A tryptophan lies among the strands of the target, an (S)-ureidoglycine aminohydrolase cupin domain-containing protein, where it joins phenylalanines and a leucine in a nonpolar patch with charged residues nearby. A 72-residue minibinder is modelled against this site. All structures and binding outcomes here are computed predictions, not laboratory measurements.

Target sequence: MAHFVRFDREDLPPPEMSAPSPEKVLAGDPRFTLWTLDADMDETRFAGYWASTPGTWRVSYDEWEYCTLVEGHAIVKEDGKEAVHLHPGDHFIFRPGYTGQWQVVEPVLKTFVVIMSAR

Starting binder: EPLFYSSDSPIVRTAQARRMRRLFEIALRDNGRYADIAARILAFLDAGDFDGALDYFNRNKSPELDEWLEQQ

The binder meets the target mainly through its N-terminal loop and first helix. The starting sequence is the first running best, and each design is made from, and compared with, the running best of the moment.

Swapped into the running best, the p.Arg18Ala change in helix 1 does not appreciably alter predicted binding. The arginine forms salt bridges with target Glu16 and Glu43, whereas alanine makes no lasting contact. In this setting, the ion pairs seem to add little net benefit. The change is not kept.

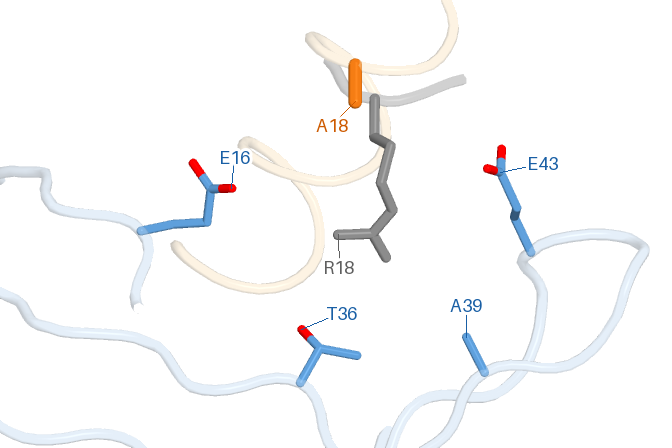
The p.Arg18Ala change, with the old side chain gray, the new one orange, and target Glu16, Thr36, Ala39 and Glu43 blue. Throughout, dashed lines are the polar contacts of just the one model drawn; only those that persist from model to model count as bonds in the text.

When p.Arg13Val/p.Ala15Thr is introduced into helix 1, the modelled complex is about as tight as before. Valine gives up a glancing contact with target Ser21, and threonine rests against target Glu43 and Phe46 as alanine does. The binder's loop loses hydrogen bonds to target Ser60 and Glu63, with no evident net cost. Neither change is retained.

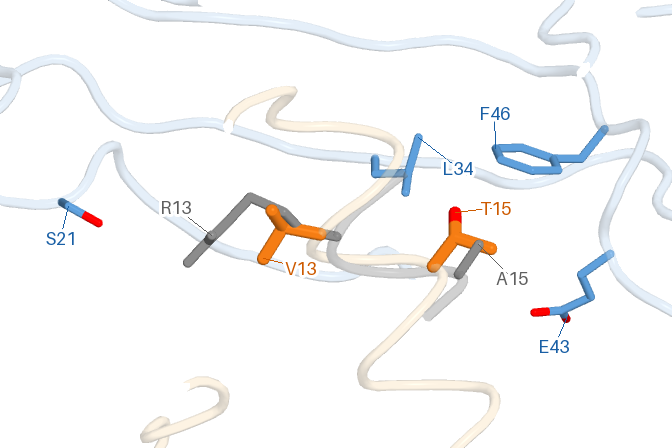
The p.Arg13Val/p.Ala15Thr changes with target Ser21, Leu34, Glu43 and Phe46.

For the p.Ala15Lys/p.Asp51Gln design, predicted affinity stays roughly level. Lysine pairs with target Glu16 and hydrogen-bonds to Thr36. In helix 3, glutamine loses the aspartate's hydrogen bond to target Ser21 but also removes a negative charge near Glu23. Gains and losses may offset each other, and the starting binder remains the running best.

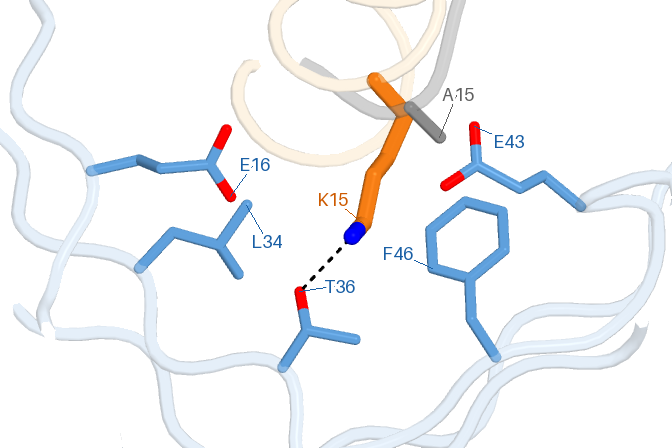
The p.Ala15Lys change among target Glu16, Thr36, Glu43 and Phe46.

Placed in helix 1 of the running best, p.Pro10Lys/p.Ala15Leu impairs predicted binding and is set aside. Beforehand, the proline lies against target Phe32 and Trp50, and the alanine against Glu43 and Phe46. The altered binder cannot be positioned reliably, so its contacts are unknown. Losing the proline's fit against the aromatic rings is a plausible cause, but so is crowding by leucine.

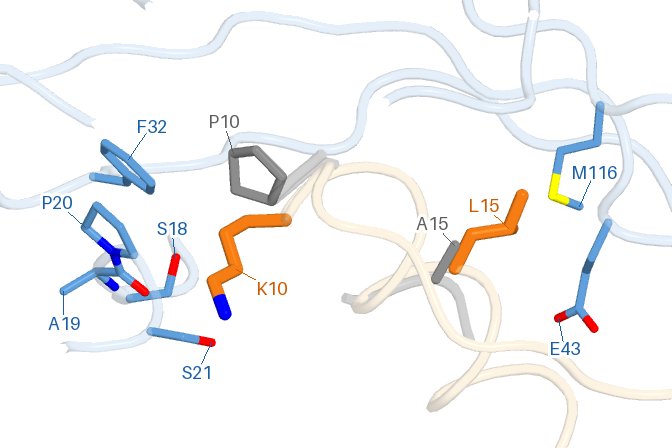
The p.Pro10Lys/p.Ala15Leu changes with target Ser21, Phe32, Glu43 and Met116.

When p.Ile11Glu is introduced, the complex is predicted to be far tighter, and this design becomes the running best. Isoleucine, near the start of helix 1, sits against target Leu34, Phe46, Trp50 and Phe112. Glutamate keeps this packing except at Trp50 and forms a salt bridge with target Lys110, although it also comes close to the like charge of Glu65. Its methylene groups apparently satisfy the nonpolar patch while its carboxylate reaches a partner that isoleucine cannot use. Elsewhere, binder Arg22 settles against target Met41, while the links from binder Arg18 to target Glu16 and from binder Asp51 to target Ser21 lapse.

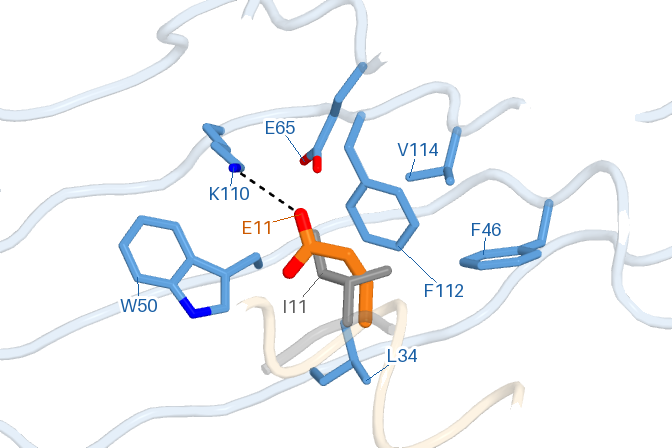
The p.Ile11Glu change amid target Leu34, Phe46, Trp50, Glu65, Lys110 and Phe112.

For the p.Arg22Leu design, computed affinity falls. Farther along helix 1, the arginine lies against target Met41 and forms a salt bridge with Asp42, while leucine only grazes Met41. A nonpolar side chain might seem a natural partner for methionine, but this target loop appears to reward reach and positive charge. Arginine stays.

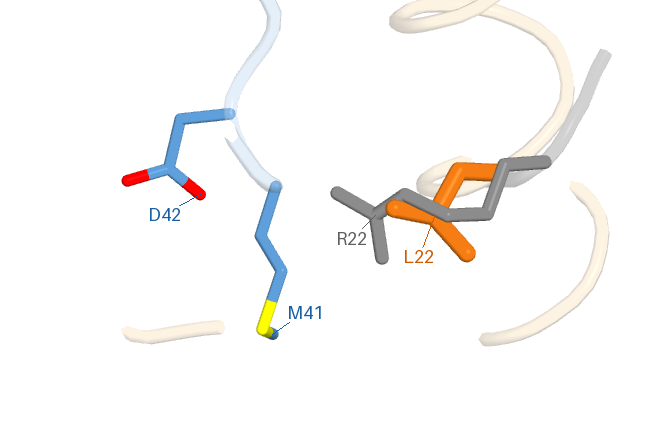
The p.Arg22Leu change beside target Met41 and Asp42.

Swapped into the running best, p.Glu11Gln weakens predicted binding. Glutamine still touches target Leu34 and Phe112, and it replaces the like-charge approach to Glu65 with a hydrogen bond, but it loses the Lys110 salt bridge and the packing on Phe46. Because the two side chains are nearly the same size, the comparison suggests that the charge itself matters. Glutamate is retained.

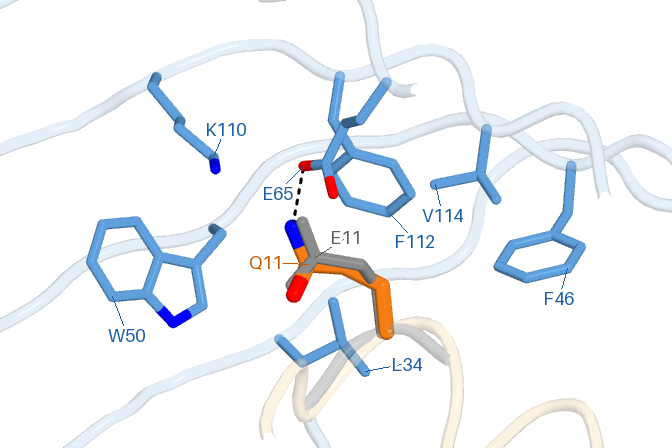
The p.Glu11Gln change with target Leu34, Phe46, Glu65, Lys110 and Phe112.

When p.Arg18Lys is introduced, the modelled complex is weaker, and the change is dropped. In the present running best, the arginine hydrogen-bonds to target Thr36, pairs with Glu43 and lies against both. Lysine merely brushes these residues and Glu16, so positive charge alone seems insufficient. Since alanine is tolerated here in the starting binder, the arginine's value probably depends on the interface that accompanies binder Glu11.

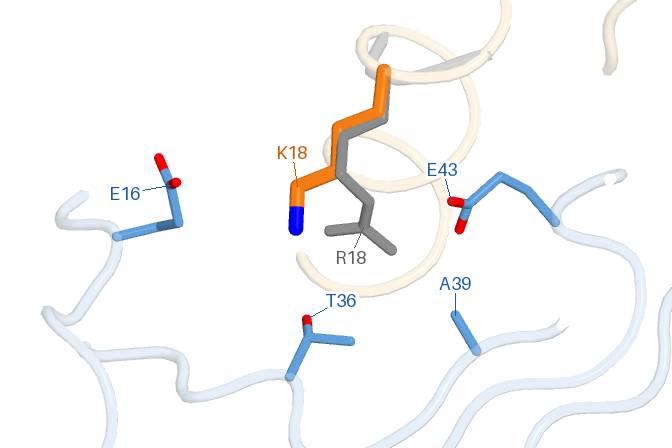
The p.Arg18Lys change near target Glu16, Thr36, Ala39 and Glu43.

For the p.Thr14Ala design, predicted affinity rises, and the change is carried forward. The threonine in helix 1 presses against target Glu16 and Leu34, which alanine scarcely reaches. Binder Ser7 also loses its hydrogen bond to target Glu63, and binder Asp8 its backbone pairing with target Ser60. These losses do not explain the gain. Alanine's greater preference for helices may contribute, as threonine's branched side chain is less easily accommodated in one.

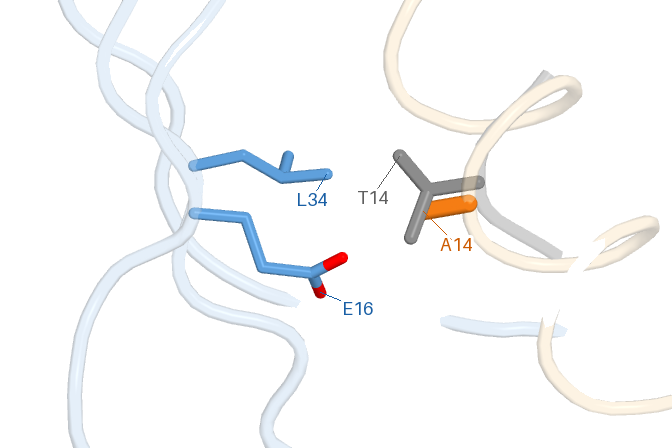
The p.Thr14Ala change beside target Glu16 and Leu34.

Placed in the N-terminal loop of the running best, p.Asp8Trp severely impairs predicted binding and is discarded. The aspartate forms a salt bridge with target Lys24, hydrogen-bonds to the backbone of Ser60 and nestles against Lys24 and Val59. Tryptophan keeps only the packing against Lys24, and binder Glu11 and Val12 both lose touch with target Phe46. Lost polar contacts and added bulk could each be responsible.

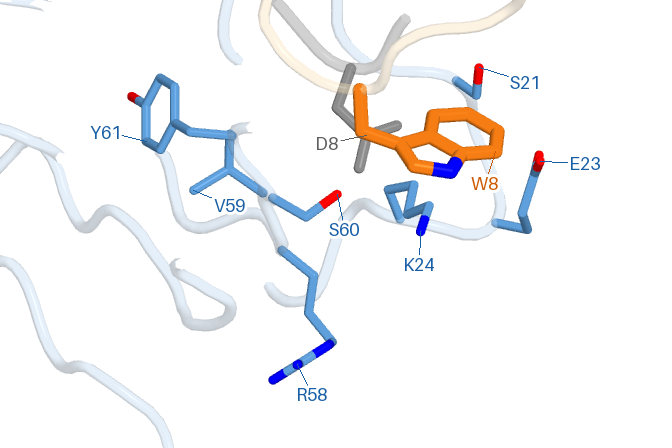
The p.Asp8Trp change with target Lys24, Arg58, Val59, Ser60 and Tyr61.

When p.Asp8Met is introduced, the computed complex is much weaker. The flexible methionine lies along target Lys24, Arg58 and Val59, but it supplies neither the salt bridge nor the hydrogen bond. Packing elsewhere on target Tyr61 and Phe46 is lost too. Nonpolar contact appears to be a poor substitute for the carboxylate, and the running best stands.

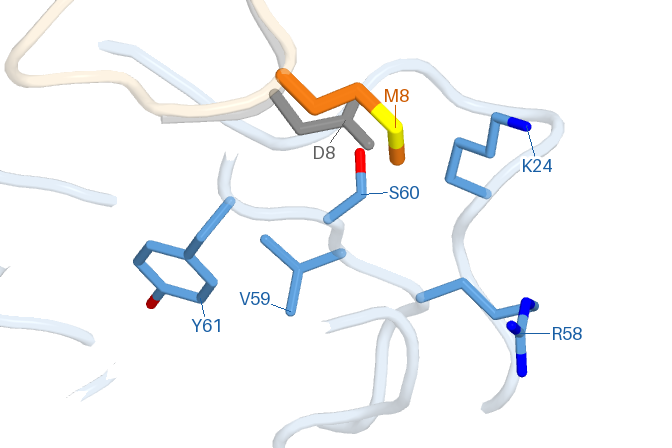
The p.Asp8Met change alongside target Lys24, Arg58, Val59 and Ser60.

For p.Arg18Lys, now made in the binder that carries Ala14, predicted affinity falls steeply. Lysine holds the salt bridge with target Glu43 but lacks the arginine's packing and its hydrogen bond to Thr36. Binder Arg22 also leaves target Met41, and restored hydrogen bonds to target Ser60 and Glu63 do not compensate. Arginine is kept, its broad guanidinium group probably serving neighbouring partners better than a lysine amine can.

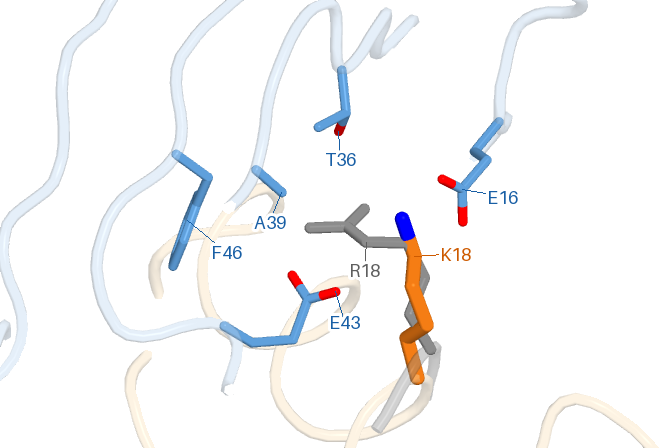
The p.Arg18Lys change with target Glu16, Thr36, Glu43 and Phe46.

Swapped into the running best, p.Asp8Ala greatly reduces predicted binding and is not adopted. Alanine only skims target Val59 and Ser60, without the Lys24 salt bridge or the hydrogen bond to the Ser60 backbone. Small, flexible and bulky replacements thus all fare badly, which points to the missing carboxylate as the common cause.

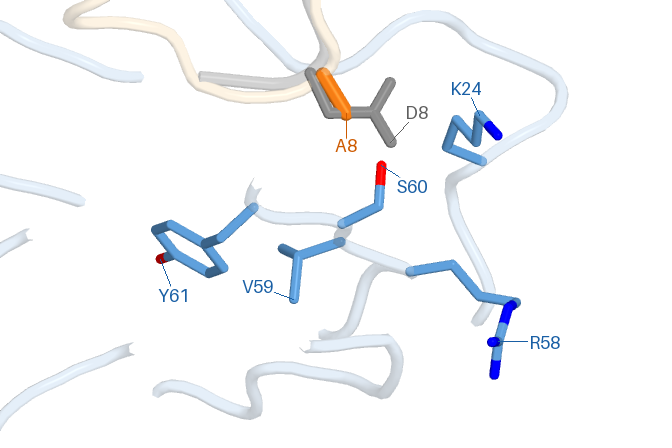
The p.Asp8Ala change near target Lys24, Val59 and Ser60.

When p.Arg18Thr is introduced, the complex is predicted to be far weaker. Threonine still touches target Glu43, but it has no charge to pair with it and no longer engages Thr36. A short polar side chain seems unable to span the gap that arginine crosses, and the running best is unchanged.

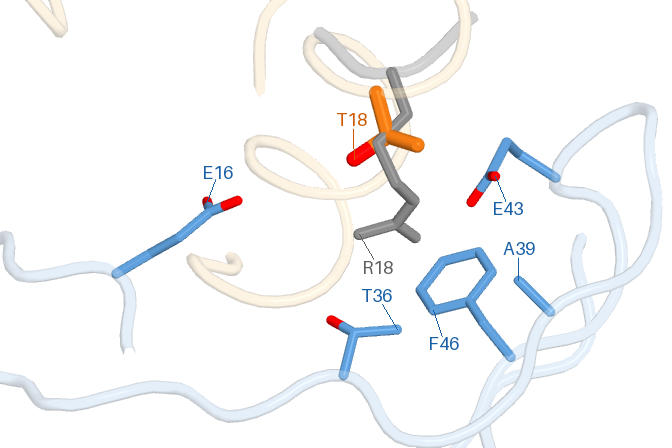
The p.Arg18Thr change among target Glu16, Thr36, Ala39 and Glu43.

For the p.Glu11Ile/p.Ala43Arg design, computed affinity drops sharply, and neither change is kept. The restored isoleucine contacts target Trp50 as well as Phe46 and Phe112, but forfeits the salt bridge with Lys110. Binder position 43, in helix 2, has no stable contact with the target in either form. An effect there cannot be excluded, although the earlier single changes at binder position 11 make loss of the glutamate the likelier cause.

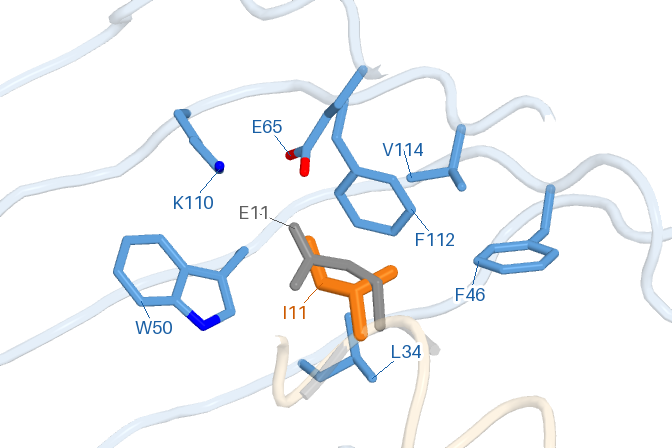
The p.Glu11Ile change amid target Phe46, Trp50, Glu65, Lys110 and Phe112.

Introduced into the running best, p.Arg18Met strongly impairs predicted binding and is set aside. Methionine has much of arginine's length, yet it makes only faint contact with target Thr36, Ala39 and Glu43, with no hydrogen bond or salt bridge. Binder Arg22 turns from target Met41 and Asp42 to pair with Glu43. Removing one arginine may therefore also draw its neighbour on the helix away from useful partners.

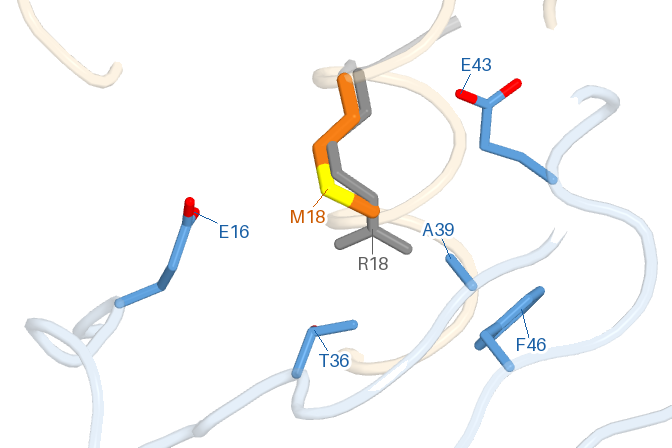
The p.Arg18Met change with target Thr36, Ala39, Glu43 and Phe46.

When p.Tyr5Ser/p.Glu70Ala is introduced, the modelled complex is tighter, and both changes are carried forward. In the N-terminal loop, tyrosine's packing against target Met116 gives way to a hydrogen bond from serine to target Asp62. Hydrogen bonds also form from the binder's Pro2 backbone to target Arg119, from binder Ser7 to target Glu63, and between the backbones of binder Asp8 and target Ser60. Binder Ser9 loses its bond to target Glu63, and binder Glu11 its contact with target Phe46. Binder position 70, in helix 4, makes no persistent contact before or after. A better-seated loop is a reasonable interpretation, but neither change is tested alone.

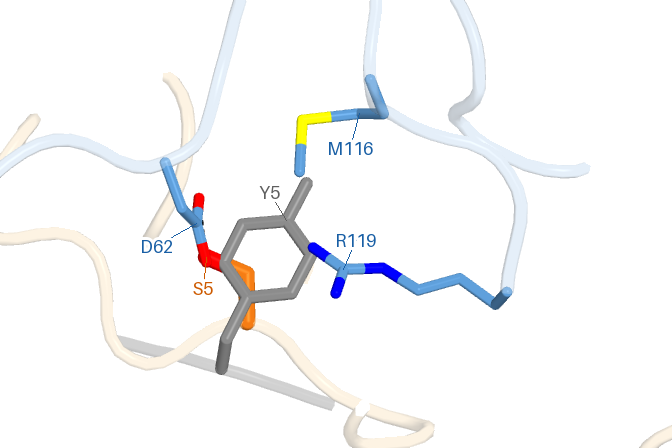
The p.Tyr5Ser change, with the old binder laid onto the new pose, beside target Asp62, Met116 and Arg119.

The best design overall carries p.Tyr5Ser/p.Ile11Glu/p.Thr14Ala/p.Glu70Ala. Its predicted binding is far better than that of the starting binder, and its interface is modelled with confidence.

Final binder: EPLFSSSDSPEVRAAQARRMRRLFEIALRDNGRYADIAARILAFLDAGDFDGALDYFNRNKSPELDEWLAQQ

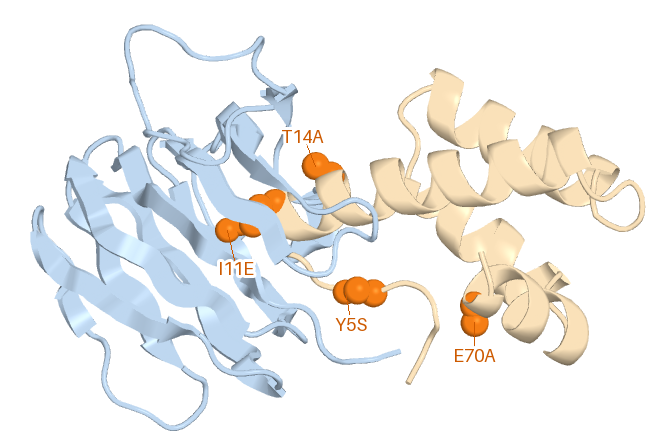
The whole final complex, with the target pale blue, the binder pale orange and the side chains that differ from the start as orange spheres.

Against this target, the predictions favor a binder that sets specific charges around a compact nonpolar contact. Binder position 8 calls for aspartate, which engages target Lys24 and the Ser60 backbone. Position 11 calls for glutamate, which lies against target Phe112 and reaches Lys110. With that glutamate present, arginine is preferred at binder position 18, facing target Glu16, Thr36 and Glu43, and at position 22, facing target Met41 and Asp42.

Among these charges, binder Pro10 covers target Phe32 and Trp50, while binder Val12 and Ala15 meet target Phe46, although none of the three is tested alone. Position 15 accepts threonine or lysine in the combinations tried. Alanine is favored over threonine at position 14, and serine at position 5 is favored in company with alanine at position 70.

The changes to avoid are those that remove the carboxylate at binder position 8 or 11, replace either interface arginine once Glu11 is in place, or combine lysine at position 10 with leucine at position 15. Even close substitutes, glutamine for binder Glu11 and lysine for binder Arg18, are predicted to weaken binding, which suggests that this site selects for both the charge of a side chain and the shape that presents it.